# Minibinder substitutions against a DUF488 family protein

The target is a DUF488 family protein from Alcaligenaceae.

Target sequence: MNVGIRRVYDPPRSAEGFRVFVDRLWPRGMRKDQLEYDLWEKEIAPTPGLRKWFGHMPARWDEFGKKYRQELEKPETQERLREIIKAAGRRNITLLYGARDAEHNHSLILADAIKRLY

Starting binder sequence: QHNYVEVTEDDDDYLESVAEDDENDDEELDYYDRDDLQDILEVVLAYIAQQEGGSEARRLLRQARSMSKKELKKELKKAIKELKKVLKRVAQQ

Backbone model:
Amino acid sequence: MNVGIRRVYDPPRSAEGFRVFVDRLWPRGMRKDQLEYDLWEKEIAPTPGLRKWFGHMPARWDEFGKKYRQELEKPETQERLREIIKAAGRRNITLLYGARDAEHNHSLILADAIKRLY
Amino acid sequence: QHNYVEVTEDDDDYLESVAEDDENDDEELDYYDRDDLQDILEVVLAYIAQQEGGSEARRLLRQARSMSKKELKKELKKAIKELKKVLKRVAQQ
Repeated sequence: MNVGIRRVYDPPRSAEGFRVFVDRLWPRGMRKDQLEYDLWEKEIAPTPGLRKWFGHMPARWDEFGKKYRQELEKPETQERLREIIKAAGRRNITLLYGARDAEHNHSLILADAIKRLY
Repeated sequence: QHNYVEVTEDDDDYLESVAEDDENDDEELDYYDRDDLQDILEVVLAYIAQQEGGSEARRLLRQARSMSKKELKKELKKAIKELKKVLKRVAQQ
């Protein structure tokens, strides 16, 4: 069982399993029938305050990761992550994201947080 | 990769999600950085210009690149209000 990420504009990979879209906005240029996903989960994204503080500044990435992990450790958020795992069953999980920066987006932190719950 | 100033029918779901995410609160727009706000505003304005025509939407579209984050938030709030009206009008056709 694996937890990975994929940008919505990249081709699907084999064995993606349960696909969770994790952005607030629908991906531009994509009709609802063009993105194959099982769940759209907006509520686990970083809080507005944390996102504002980060401001897409790569120099803040390490601290952003620490702060976002703290948000994910809240009981209600942990419950949402466990619900994703339960819905996936024995399947792999793939988090779908839209951001252009593949190295500094929240889905990386989220994937790690889900992995730690196994 | 998508060009944010070109709007097609494939963007209808994106635009609907922008209109629904607004919540009419400046604090919600602080979620986005300047470049994100510019990208969102440009798509909204391009759509409005395509559907309704309008020198104002096209004028703002040309200016978006030079706007500060504060200006982008102000203009995006106004553009989202217009977007909601346009989307409703289009849905009735």

All structures and changes in binding described here are computational predictions, and none has been checked by experiment.

## 1. D11S

In the starting design, the first baseline, binder D11 in helix 1 forms a salt bridge with target R28 and a hydrogen bond to the target G29 backbone. With serine, predicted affinity is much lower. The mutant cannot be placed reliably on the target, perhaps because a short, neutral side chain cannot replace the charge pair.

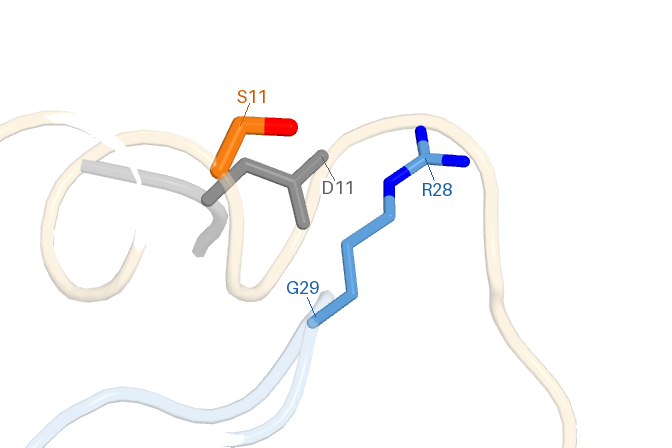
D11S overlaid on the baseline pose near target R28 and G29, with the old side chain gray, the new one orange and target residues blue. Throughout, dashed lines are the polar contacts of just the one model drawn; the text counts only contacts that most of the models share.

## 2. E9P

Binder E9, also in helix 1, only grazes target R31. Proline here lowers predicted affinity sharply, and no dependable binding pose emerges. So slight a contact hardly explains the loss; proline may instead distort the backbone just ahead of binder D10 and D11.

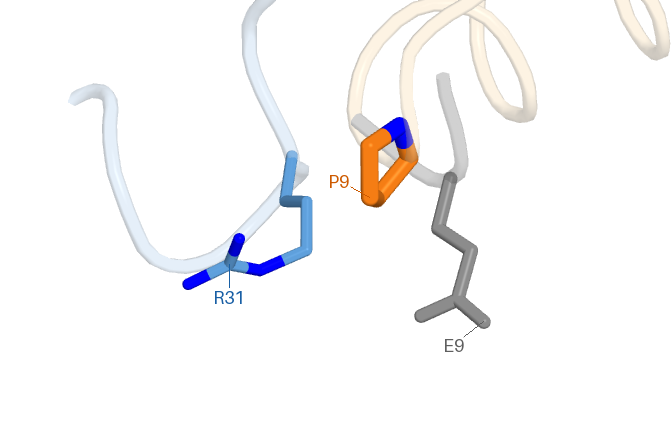
E9P overlaid on the baseline pose, beside target R31.

## 3. Y4E/D11Y

Binder Y4, in the N-terminal loop, hydrogen-bonds through its backbone to target R28, the salt-bridge partner of binder D11. Predicted affinity is lower for the double mutant, and its placement is uncertain. Losing the aspartate is a plausible cause, although the two effects cannot be separated.

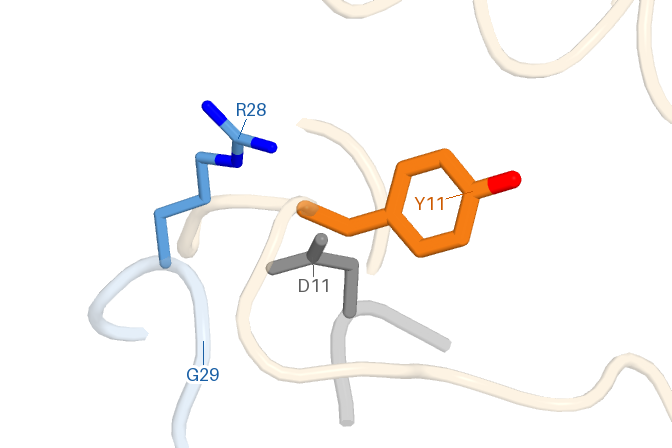
D11Y overlaid on the baseline pose, beside target R28 and G29.

## 4. D12I/D36E

Binder D12 has no lasting contact with the target, while D36 in helix 3 hydrogen-bonds to target H56. Predicted affinity is higher, and this mutant replaces the starting design as the baseline. E36 keeps the hydrogen bond, rests against H56 and adds a salt bridge to target R51. Its longer reach may help, but I12 could contribute too, despite making no steady contact.

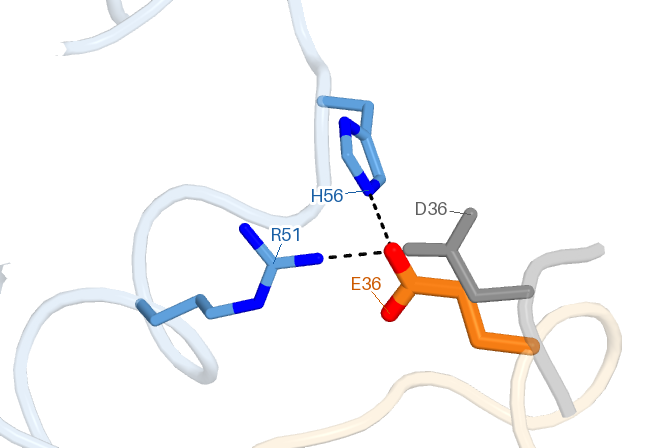
D36E with target R51 and H56.

## 5. Y31R/E36I

Binder Y31 in helix 2 lies against target R24, P48 and R51, and binder E36 engages target R51 and H56. Replacing both gives much lower predicted affinity. The binder adopts a different pose, with R31 disengaged and I36 against target G29. An arginine may be unwelcome in this basic patch, and isoleucine cannot hydrogen-bond to H56; either could matter.

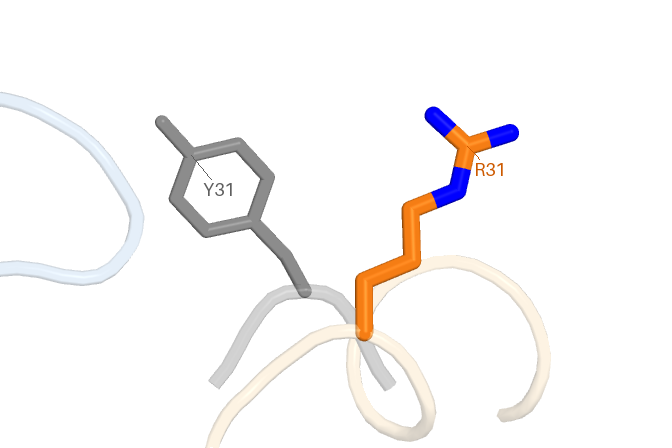
Y31R with the baseline binder overlaid on the new pose, and no target residue near enough to draw.

## 6. D21I

Binder D21, in the loop after helix 1, forms a salt bridge with target R24. The isoleucine mutant has higher predicted affinity and becomes the baseline. I21 settles against target L25, and binder E20 gains a salt bridge to target K42. Covering the hydrophobic leucine, together with the new charge pair, apparently outweighs the lost one.

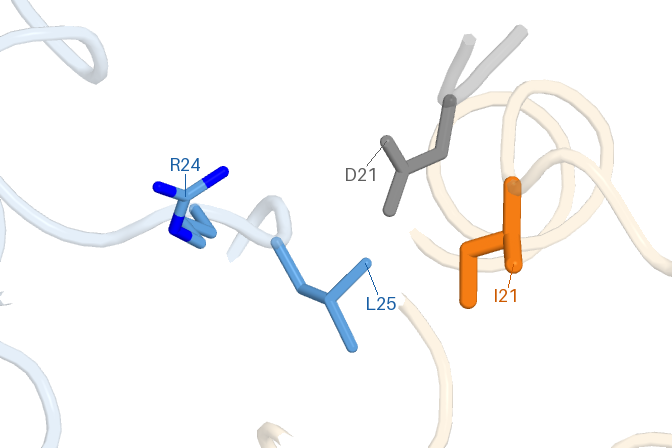
D21I with target R24 and L25.

## 7. Y32M/D33N

In the loop after helix 2, binder Y32 touches target L25 and binder D33 hydrogen-bonds to target H56. Together the substitutions lower predicted affinity. Neither new residue holds a contact, and binder I40 also slips off L25. Reduced coverage of L25 and H56 is the likely cost, though neither substitution can be singled out.

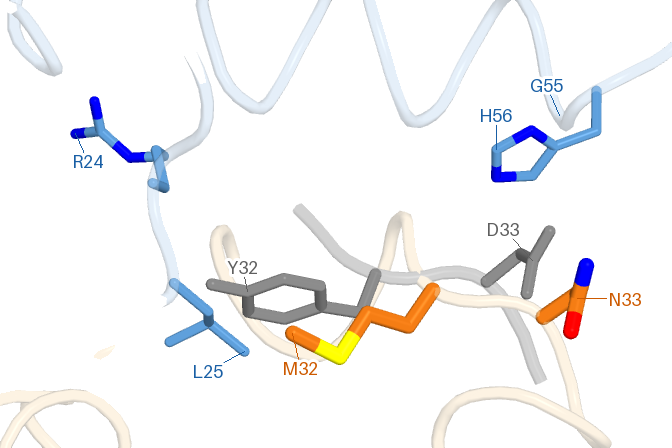
Y32M/D33N with target R24, L25, G55 and H56.

## 8. E36Q

Binder E36 pairs with target R51 and hydrogen-bonds to target H56. Predicted affinity is essentially unchanged with glutamine, so the baseline keeps E36. The amide retains the bond to H56 without the salt bridge, suggesting that the charge here adds little.

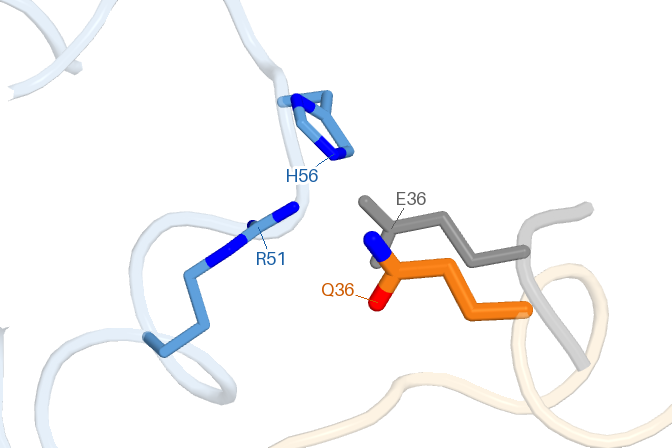
E36Q with target R51 and H56.

## 9. Y31G

Binder Y31 contacts target R24, T47, P48 and R51, and its backbone hydrogen-bonds to R51. Predicted affinity is higher without the ring, and G31 joins the baseline. Glycine only brushes the target, but binder E28 takes over the R51 salt bridge from E36, and binder Y14 gains contact with target W26. The benefit is probably indirect, with the lost bulk letting other residues sit better.

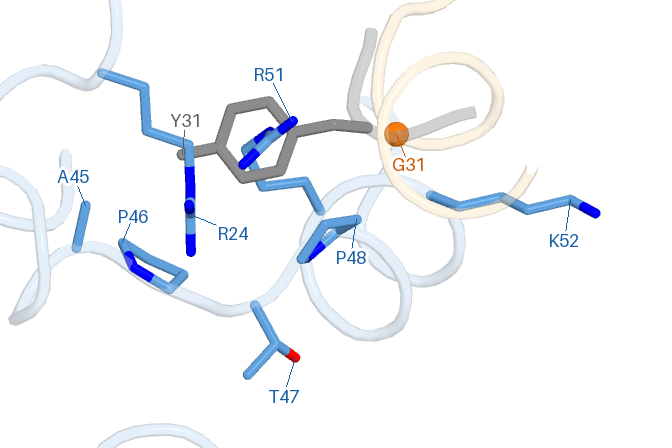
Y31G with nearby target residues, including R24, T47, P48, R51 and K52.

## 10. D11Q

Binder D11 still engages the side chain of target R28 and the backbone of target G29. Glutamine gives much lower predicted affinity. It keeps the G29 hydrogen bond but loses R28, and the links from binder E6 to R28 and binder D10 to target R31 also break. The hydrogen bond alone seems insufficient without the negative charge.

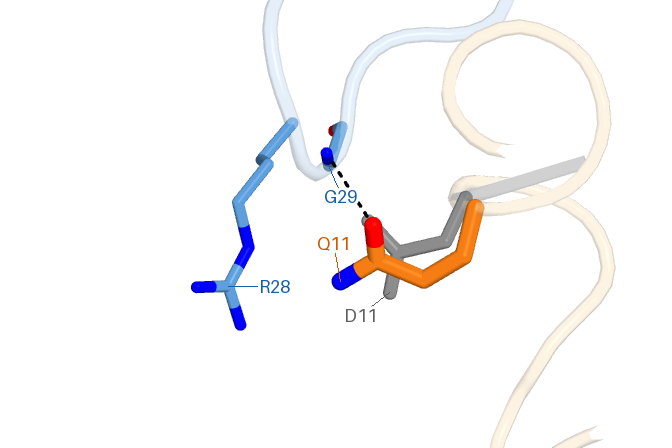
D11Q with target R28 and G29.

## 11. Y14E

Binder Y14 in helix 1 lies across target L25, W26, P27 and R28. Predicted affinity is far lower with glutamate. E14 touches only R28, forming a salt bridge while binder D11 and E6 lose their hold on that arginine. The new acid appears to compete with D11 and leaves a largely nonpolar stretch uncovered.

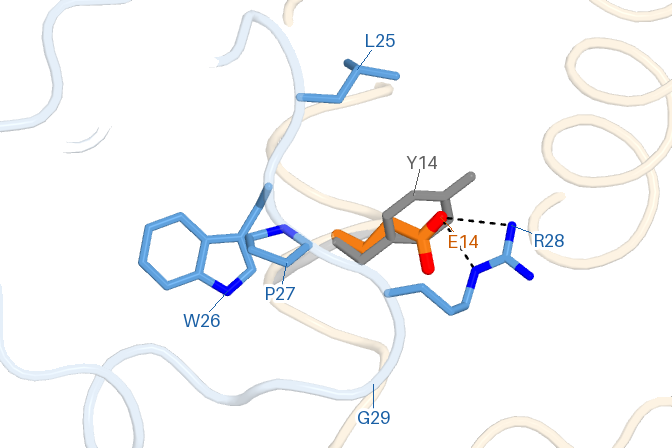
Y14E with the target loop from L25 to G29.

## 12. D33L/E36S

Binder D33 now only skims target H56, while binder E36 rests on it and hydrogen-bonds to it. This mutant has much lower predicted affinity. L33 reaches target G55 and H56, but S36 disengages, and binder E6, D11 and Y14 each lose a contact with the target loop. Serine may be too short, or leucine may shift the binder.

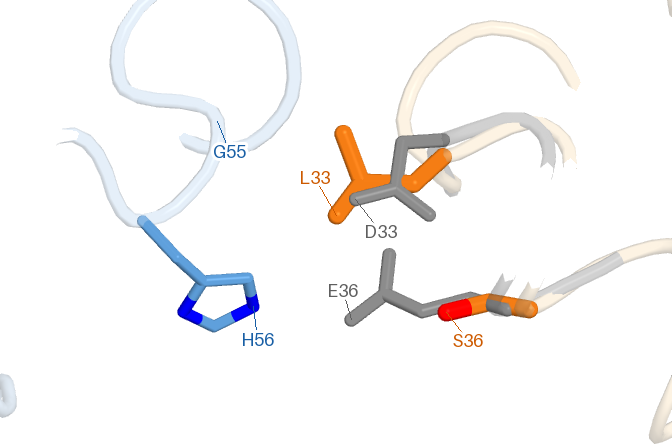
D33L/E36S with target G55 and H56.

## 13. D10N/K69R

Binder D10 touches target G29, shares a backbone hydrogen bond with target M30 and pairs with target R31; binder K69 in helix 5 scarcely reaches target K52. Predicted affinity stays about level, and neither substitution is kept. N10 preserves the G29 and M30 contacts and hydrogen-bonds to target R31 and Q34, while R69 makes no lasting contact. Neutral hydrogen bonds seem able to stand in for this salt bridge.

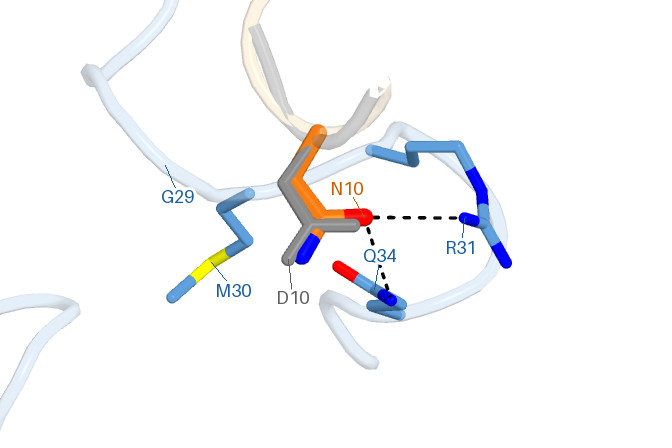
D10N with target G29, M30, R31 and Q34.

## 14. Y14Q

The ring of binder Y14 spans target L25 through R28. With glutamine in its place, predicted affinity is lower. Q14 still touches W26, P27 and R28 and adds a hydrogen bond to the W26 backbone, but misses L25. A slim polar side chain probably covers this surface less well than an aromatic ring.

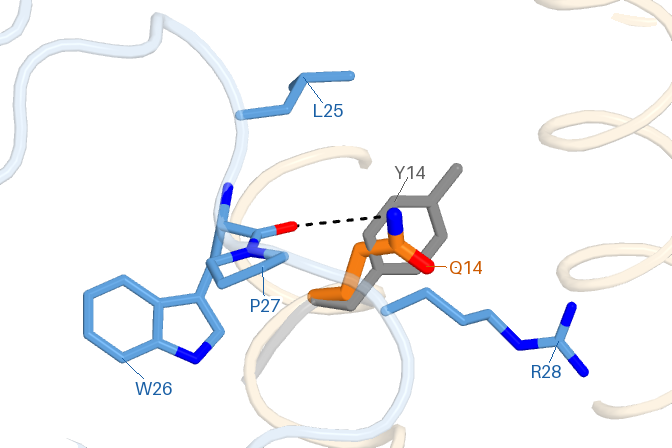
Y14Q with target L25, W26, P27 and R28.

## 15. I40F

Binder I40 in helix 3 sits against target L25. Phenylalanine lowers predicted affinity. F40 also reaches L25, but binder V18, Y14 and S17 lose contact with target L25, W26 and W40, respectively. The larger side chain may crowd helix 1 out of position.

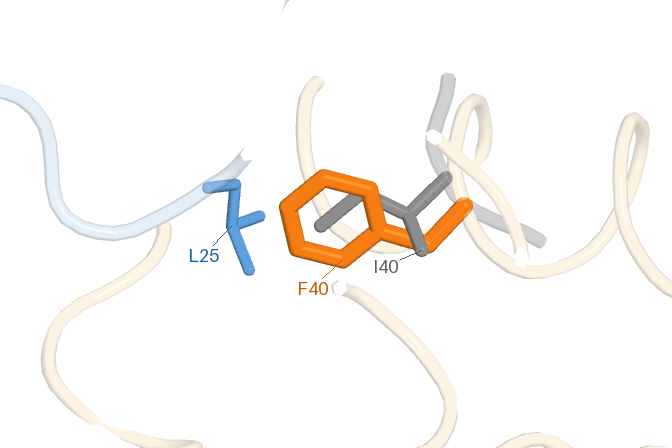
I40F with target L25.

## 16. D11L/E28F

Binder D11 forms a salt bridge with target R28, and binder E28 does so with target R24 and R51. Predicted affinity is much lower when both become hydrophobic. F28 lies against target R24 and P48, L11 has no stable partner, and binder D10 loses its bonds to target M30 and R31. Given the earlier mutants, losing D11 could suffice, so the effect of F28 remains unclear.

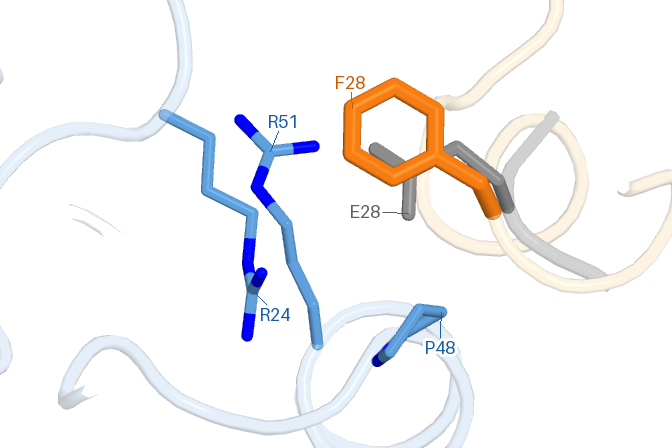
E28F with target R24, P48 and R51.

## 17. Y32F

Binder Y32 leans on target L25. Removing its hydroxyl leaves predicted affinity about the same, and the baseline retains tyrosine. F32 keeps the L25 contact, and binder D30 gains a salt bridge to target K52. The ring is probably the useful part of this residue.

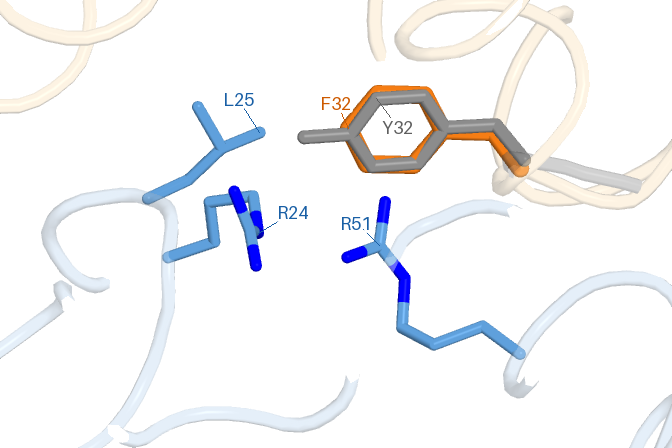
Y32F with target R24, L25 and R51.

## 18. D11G

This substitution removes the binder side chain that links target R28 and G29. Predicted affinity is far lower. G11 makes no persistent contact, and binder E6, D10 and Y14 lose contacts along the same target loop. The aspartate likely helps hold this whole segment in register.

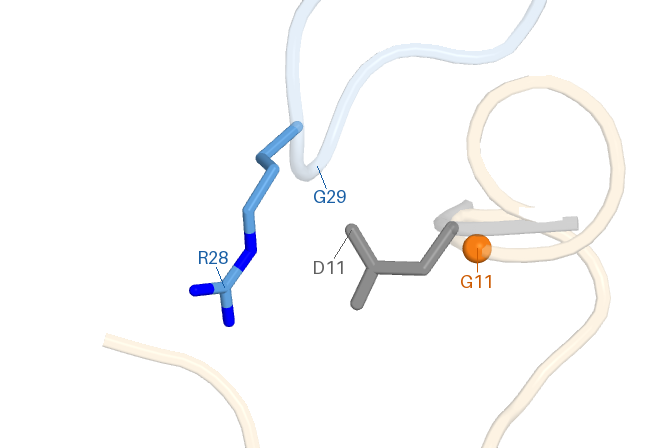
D11G with target R28 and G29.

## The best design and what the target wants

The best design is mutant 9, carrying D12I/D21I/Y31G/D36E. Its predicted affinity is much higher than that of the start, and its interface is modelled with confidence.

Final binder sequence: QHNYVEVTEDDIDYLESVAEIDENDDEELDGYDRDELQDILEVVLAYIAQQEGGSEARRLLRQARSMSKKELKKELKKAIKELKKVLKRVAQQ

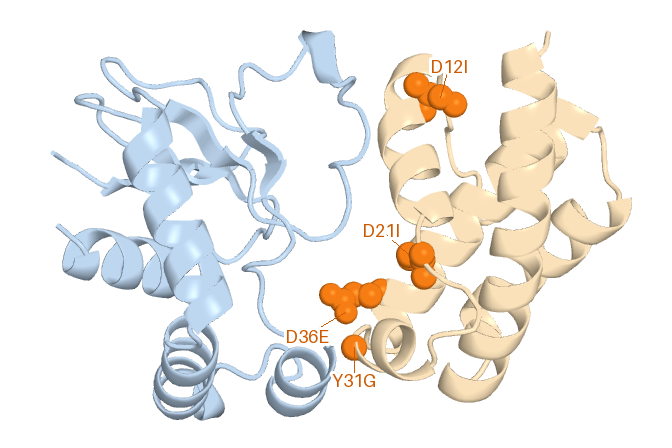
The final complex, with the target pale blue, the binder pale orange and side chains that differ from the start as orange spheres.

The predictions favor a binder that grips the target loop from R24 to R31, chiefly through helix 1. Binder position 11 calls for aspartate facing target R28 and G29: every mutant that replaces it has lower predicted affinity, though glutamate is untested. At position 14, tyrosine is preferred over glutamine and especially glutamate. Position 10 appears to accept aspartate or asparagine.

Around target L25, the predictions favor a snug hydrophobic cluster of binder Y14, V18, I21 and I40, with tyrosine or phenylalanine at 32. Near target R24 and R51, they favor glycine over tyrosine at binder position 31, with binder E28 pairing with both arginines. At binder position 36, either glutamate or glutamine supplies a hydrogen bond to target H56.

The changes to avoid, by these predictions, are an uncharged residue at binder position 11, proline at 9, loss of the ring at 14 and phenylalanine at 40. Y31R/E36I, Y32M/D33N and D33L/E36S are also disfavored, although these are assessed only as pairs.